# Fitting a nanobody to a helical face of a Pcc1-like subunit

A lone cysteine lies on a helical face of the KEOPS complex Pcc1-like subunit from Candidatus Woesearchaeota, among hydrophobic side chains bordered by glutamate and lysines. The starting nanobody is modelled against this face. All structures and binding effects described here are computed predictions, not experimental findings.

Target: MIYSAKIRIYKNPSIIYKCFSSESKNLKTDRSSYTIKKSKDYVEFDIKANDSVALRATINSITKLLTVYEKIEGLKK

Starting nanobody: QLQLVESGGGLVQAGGSMRLSCAASRNTRLALMGWHRQAPGKQRELVAKIFFELPYYADSVKGRFTISRDNTKNTVYLQMNSLKVEDTAVYYCAAEDHLRDAPYWGQGTQVTVSS

Folding the sequences together gives this model.
């Protein structure tokens, strides 16, 4: 894998980890994938991709789903 | 092309229970699935959503309805308990994946609660 990116979220790491860790294989493609780890203060996506188009697509997919999560979290408030 | 097929609707007496199911035509797991409803003369309203395993409920159904999903079948369920006449509506399944900006919609199933 030529490209790598990391996304950290510092809010609700346990909830985000639980939601996304069961689905990480669903976002895997031939050209990109991610792994996820939880720390006390954050959750981290570690993205690997073969090319920049695949990297961009995986980042967009993750951030789109995080946007959906934020909308749901806002409805609770 | 993703298709959502609802089932389980029908006639039930007030105070009764009913379970709705919605199956997706593809085996790819959907990040967000949920239920909306539309009563005659009213706008379509959210009933419940489930984001992966995280549920959310409209205030009007909280404590009475339970949303759940079967990860192996791309199926979402709505268990409706303590049904009231005002729960009468067409119930629509909705889903979103990680690729599209717009939701997928089912054709709806009628739920009628009689007194």
């Amino acid at each position: 894998m030529i490209y790598s990116a990391k996304i950290r979220i510092y809010k609700n790491p346990s909830i985000i980890y639980k939601c996304f860790s069961s689905e990480s294989k669903n976002l895997k493609t031939d050209r990109s994938s991610y792994t996820i780890k939880k720390s006390k203060d954050y959750v981290e996506f570690d993205i690997k991709a073969n090319d920049s188009v695949a990297l961009r697509a995986t980042i967009n997919s993750i951030t789109k789903l995080l946007t959906v999560y934020e909308k749901i979290e806002g409805l609770k408030k | 092309q993703l298709q959502l097929v609802e089932s389980g609707g029908g006639l039930v007496q007030a105070g009764g229970s009913m379970r709705l199911s919605c199956a997706a035509s593809r085996n790819t797991r959907l990040a967000l699935m949920g239920w909306h409803r539309q009563a005659p003369g009213k706008q379509r309203e959210l009933v419940a959503k489930i984001f992966f395993e995280l549920p959310y409920y409209a205030d009007s159904v909280k404590g009475r309805f339970t949303i759940s999903r079967d990860n192996t079948k791309n199926t979402v369920y709505l268990q409706m308990n303590s049904l009231k006449v005002e729960d009468t509506a067409v119930y629509y399944c909705a889903a979103e994946d990680h690729l599209r900006d717009a939701p997928y919609w089912g054709q709806g199933t009628q739920v009628t609660v009689s007194s």

Numbering is sequential along each chain and follows no antibody scheme. Initially, binder F51 and F52 in CDR2 cover the target's cysteine, C19, and its neighbours. In CDR1, R29 pairs with target E23, while H98 in CDR3 lies against target L27, S61 and L65. Every mutation is in the binder, and each mutant is compared with the template, the best design so far.

## 1. R29K/E96R/R100G

R29K/E96R/R100G scores below the starting design. No reliable pose emerges, so the new contacts are unknown. Lysine may reproduce R29's salt bridge to target E23 poorly, and arginine at 96 may be repelled by the target's lysines.

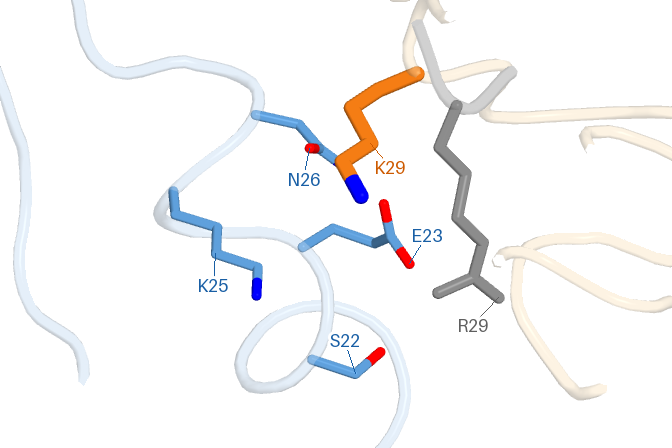
R29K laid onto the template's pose near target E23 and N26, with the old side chain gray, the new one orange and target residues blue. In every panel, a dashed line is a polar contact in that particular model; the text counts only contacts that most of the models share.

## 2. K49L/F51Y

K49L/F51Y scores above the template and replaces it. Y51 keeps most of phenylalanine's hydrophobic contacts and adds a hydrogen bond to the backbone of target L65. L49 grazes target I72 and L75, where lysine had no stable contact, and binder D97 gains a backbone hydrogen bond to target K64. Either mutation could be responsible.

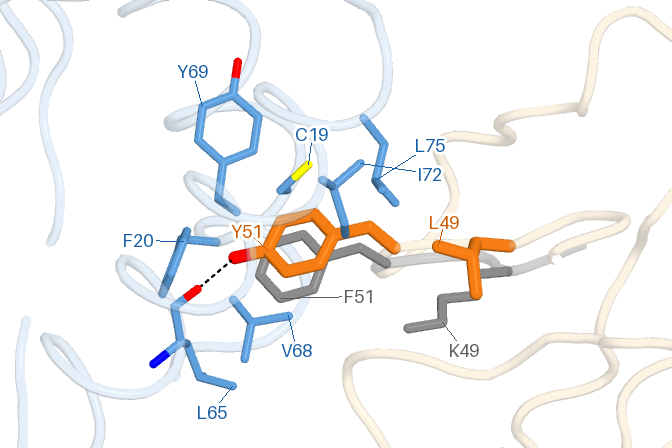
F51Y and K49L beside target L65, V68, Y69, I72 and L75.

## 3. R29E/F52R/R100W

By the score, R29E/F52R/R100W is far inferior. It cannot be placed with confidence. Plausibly, E29 repels target E23, arginine's former partner, while R52 brings charge to where phenylalanine covered target C19 and F20.

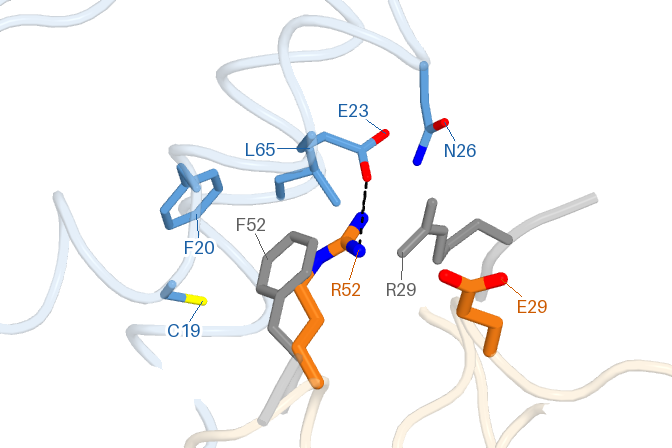
F52R and R29E near target C19, F20 and E23.

## 4. L49I/Y51I/F52R

L49I/Y51I/F52R falls far below the template. Its pose is uncertain, but removing both central CDR2 rings probably sacrifices packing around target C19, along with the hydrogen bond to target L65.

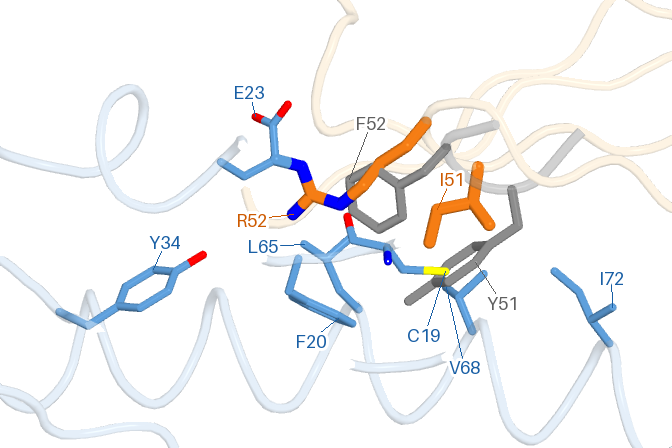
Y51I and F52R with target C19, F20, L65 and V68.

## 5. Y56V/E96D

Y56V/E96D scores below the template. V56 still reaches target K76 and adds I72. However, the template's E96 forms salt bridges with target K64 and K71, whereas the shorter aspartate only brushes target V68. Binder D97 also loses its hydrogen bond, so the polar losses may outweigh the added packing.

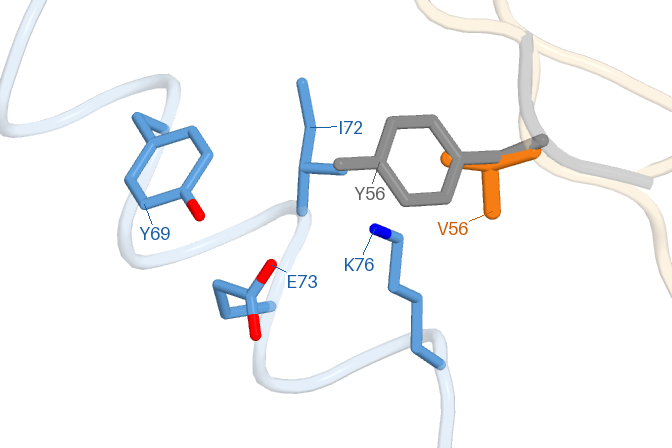
Y56V beside target I72 and K76.

## 6. E53I/E96T/H98P

E53I/E96T/H98P is superior by the score and becomes the template. The pose shifts: I53 meets target K18, where glutamate had no lasting contact, and P98 trades histidine's contacts with target L27 and S61 for V68, keeping L65. Binder L30 now reaches target E23, and binder L54 reaches target I15 and C19. This wider packing may compensate for the salt bridges that T96 gives up.

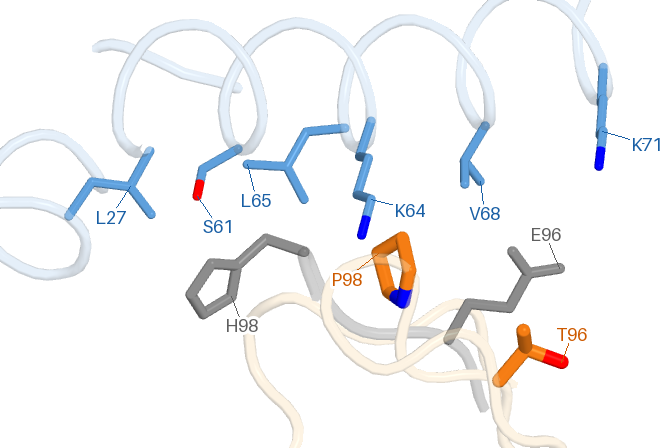
H98P and E96T among target K64, L65, V68 and K71.

## 7. L49K/Y51F/P98Y

With L49K/Y51F/P98Y, the design scores far below the template. F51 lacks the hydroxyl for bonding to target L65, while K49 remains peripheral. Y98 reaches target L27 and S61 but leaves V68, and binder L30, L32 and L99 each lose a contact, suggesting a disturbed fit.

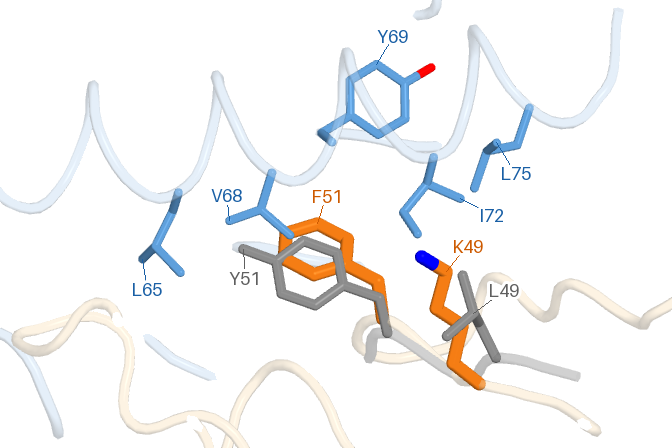
Y51F and L49K near target L65, I72 and L75.

## 8. Y51F/P98H

Y51F/P98H, which restores two starting residues, is inferior by the score. F51 spreads over more of the hydrophobic face but forfeits the hydrogen bond. H98 returns to target L27 and S61, while binder L99 loses target S61 and L65. Broader packing at one position evidently need not improve the whole.

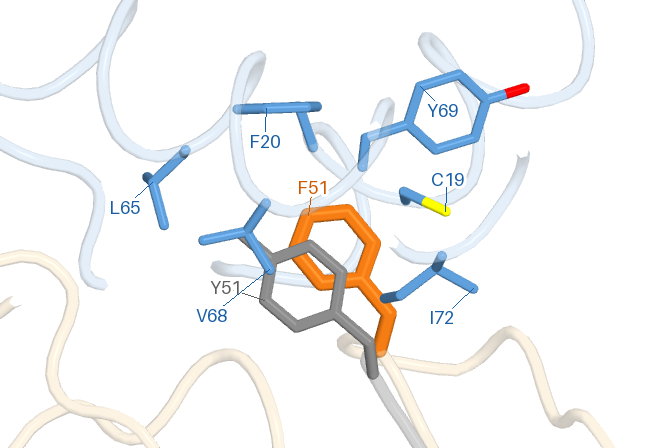
Y51F against target C19, F20, L65 and I72.

## 9. Y51F/P98Y/L99I

Y51F/P98Y/L99I scores below the template. Position 51 again loses its hydrogen bond. Y98 occupies target S61 and L65, where binder L99 had rested, and I99 instead makes a backbone hydrogen bond to target K64, apparently too little compensation.

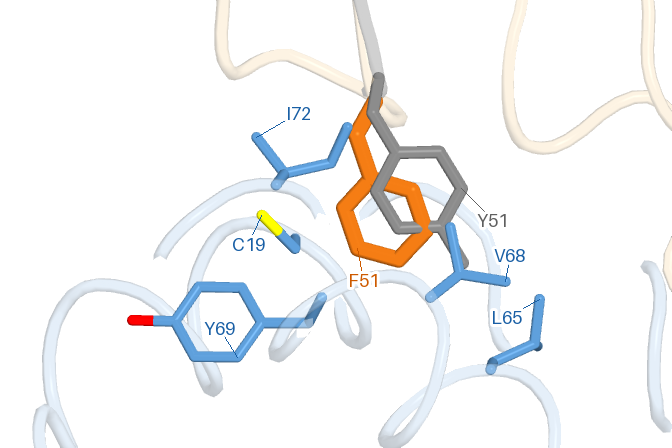
Y51F with target C19, L65, V68 and Y69.

## 10. F52L/I53P/P98T

F52L/I53P/P98T proves far inferior by the score. Although P53 adds target C19, the smaller L52 no longer reaches target F20. Binder T98 and L99 both lose target L65, so thinner coverage of the hydrophobic centre is a likely cause.

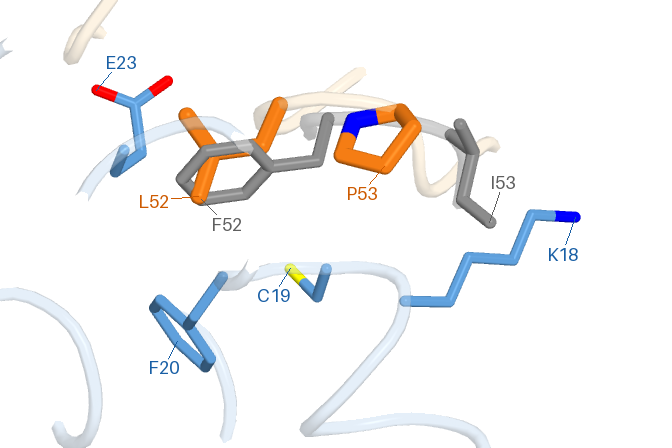
F52L and I53P beside target K18, C19, F20 and E23.

## 11. R29V/L30W/L49N

R29V/L30W/L49N scores far below the template and yields no dependable pose. Both R29 and L30 had touched target E23. Valine cannot form the salt bridge, and tryptophan may be too bulky for leucine's place.

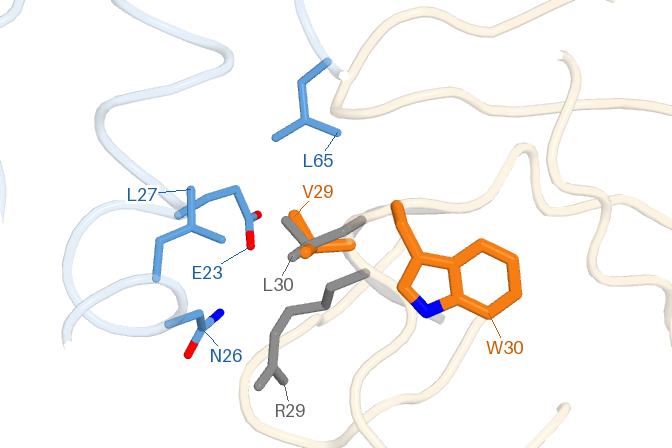
R29V and L30W near target E23, N26 and L27.

## 12. L49D/Y51F/I53W

The score puts L49D/Y51F/I53W far below the template. Its placement is unresolved, leaving only chemical inference: D49 brings charge near hydrophobic target I72 and L75, F51 lacks the hydroxyl, and W53 may crowd target K18.

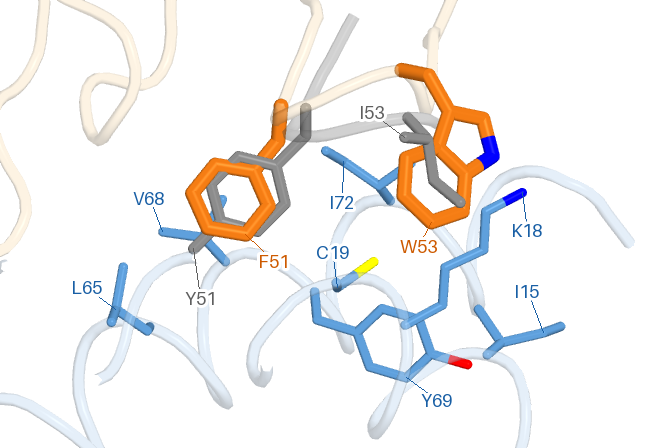
Y51F and I53W with target K18, C19, L65 and Y69.

## 13. R29A/Y51F/L99I

R29A/Y51F/L99I is inferior by the score. Both the salt bridge to target E23 and the hydrogen bond to target L65 disappear. I99 leaves target S61 and L65 and only skims K64, perhaps because it branches closer to the backbone than leucine.

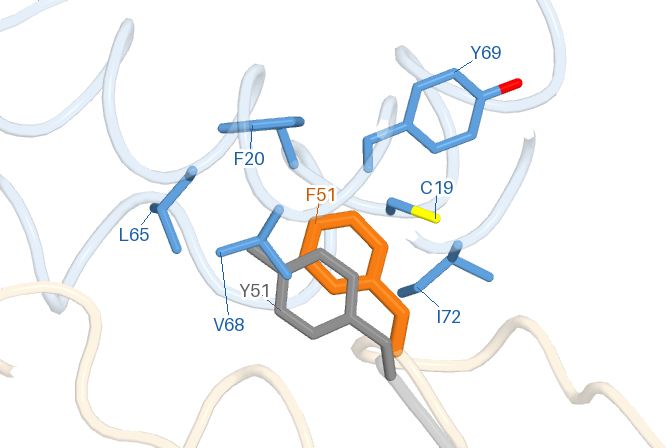
Y51F among target C19, F20, V68 and I72.

## 14. F52Y/L54F/P98Q

F52Y/L54F/P98Q scores far below the template, with no trustworthy pose. Y52 and Q98 add polar groups where their predecessors met target F20 and V68, respectively. F54 may overfill leucine's space against target I15, C19 and Y69.

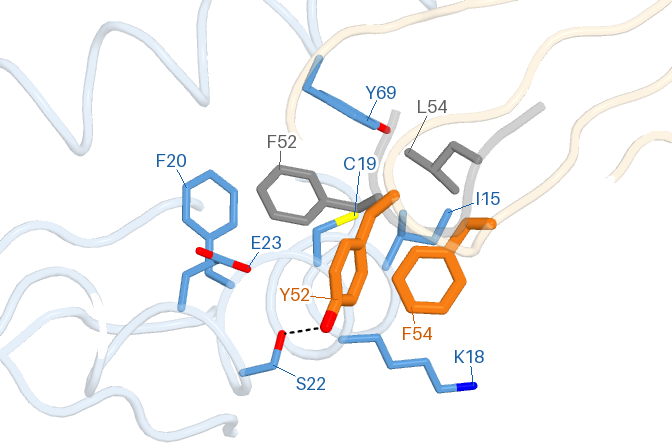
L54F and F52Y near target I15, C19, F20 and Y69.

## 15. R29G/Y51F/L99I

By the score, R29G/Y51F/L99I is inferior. Like mutant 13, it loses the salt bridge at 29, the hydrogen bond at 51 and leucine's packing at 99. Because both mutants carry Y51F/L99I, neither isolates the cost of removing arginine.

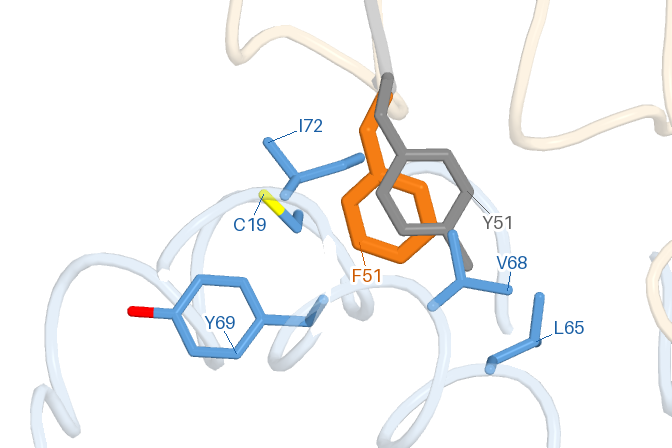
Y51F beside target C19, L65, Y69 and I72.

## 16. T28V/I53Y/P103D

T28V/I53Y/P103D scores far above the template and is carried forward. Y53 keeps isoleucine's contact with target K18 and extends to C19. In CDR3, P98 moves from target L65 to K64, and binder D101 forms a salt bridge with that lysine. Positions 28 and 103 have no stable target contact before or after, but could act through loop shape, so tyrosine cannot take sole credit.

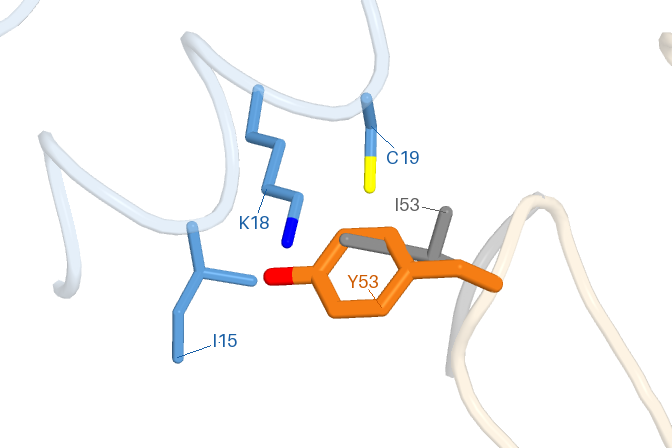
I53Y against target I15, K18 and C19.

## 17. Y53R/L99F

Y53R/L99F is far inferior by the score. R53 only grazes target K18 and S22, perhaps repelled by the lysine. F99 keeps leucine's contacts and adds target K64, but binder P98 and D101 both lose that residue, suggesting that the ring displaces them.

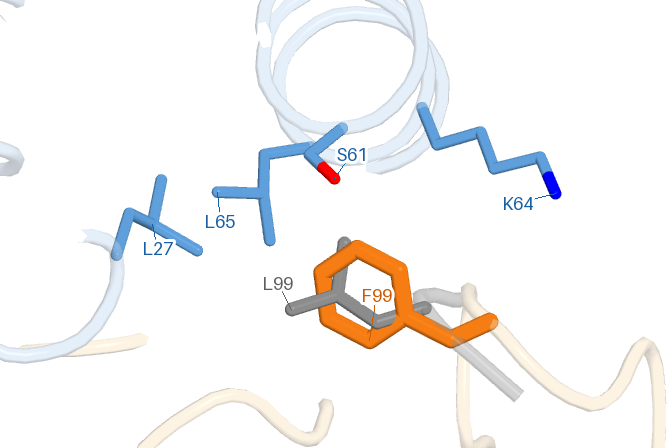
L99F among target L27, S61, K64 and L65.

## 18. L32F/Y53F/P98A

L32F/Y53F/P98A scores far below the template, and no reliable contacts are available to explain why. F32 may crowd leucine's former partners, target V68 and I72, while A98 may loosen CDR3. The value of Y53's hydroxyl remains unknown.

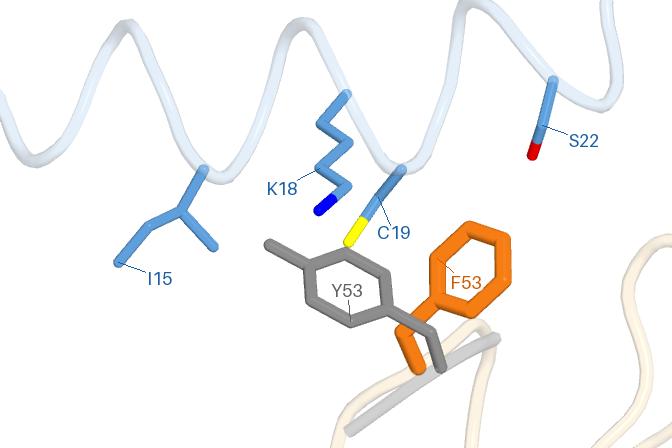
Y53F near target I15, K18, C19 and S22.

## 19. Y51G/L54D

Y51G/L54D is far inferior by the score and has no settled pose. Glycine removes the ring that lay against target V68, Y69 and I72, and aspartate probably suits hydrophobic target I15 and C19 much less than leucine does.

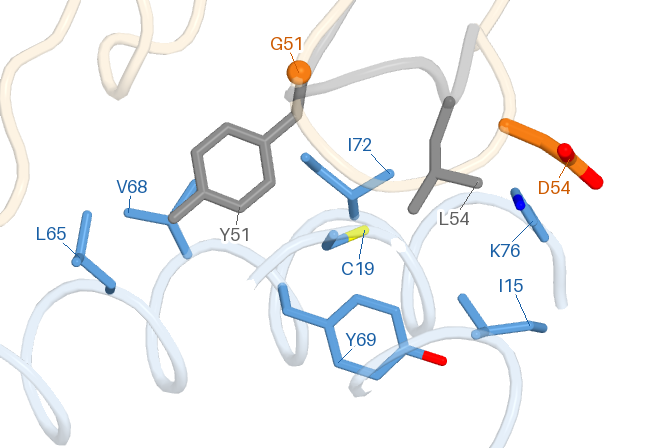
L54D and Y51G laid onto the template's pose near target I15, C19, L65 and Y69.

## The final design

Mutant 16 is the best overall, scoring far above the start with a confidently predicted interface. It carries T28V/K49L/F51Y/E53Y/E96T/H98P/P103D.

Final nanobody: QLQLVESGGGLVQAGGSMRLSCAASRNVRLALMGWHRQAPGKQRELVALIYFYLPYYADSVKGRFTISRDNTKNTVYLQMNSLKVEDTAVYYCAATDPLRDADYWGQGTQVTVSS

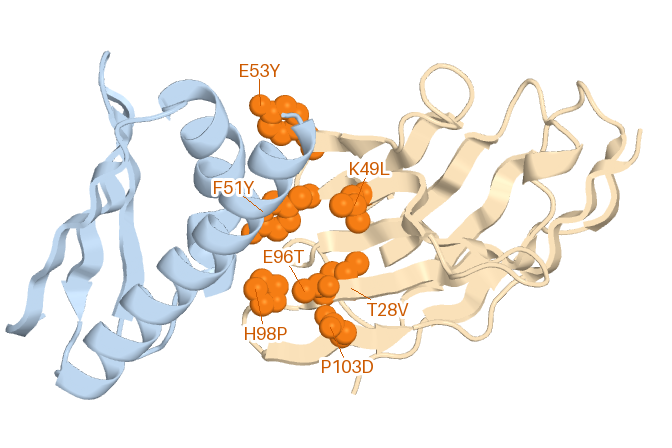
The final complex, with the target pale blue, the binder pale orange and side chains that differ from the start as orange spheres.

## What this target wants from a binder

The predictions favor an aromatic and hydrophobic CDR2 over the target's helices. Binder Y51 combines packing with a hydrogen bond to the backbone of target L65, and every mutant that replaces it scores lower, though always alongside other mutations. Binder F52, Y53 and L54 surround target C19, reaching target F20, K18 and I15, respectively.

Around this centre, the predictions favor complementary charges, with binder R29 facing target E23 and binder D101 facing target K64. Leucines at binder positions 30, 32 and 99 and proline at 98 complete the packing.

The lower-scoring combinations argue against charge at binder positions 52 to 54, smaller side chains at 51 and 52, loss of arginine at 29, and aromatic rings at 98 or 99, which appear to gain contacts at their neighbours' expense.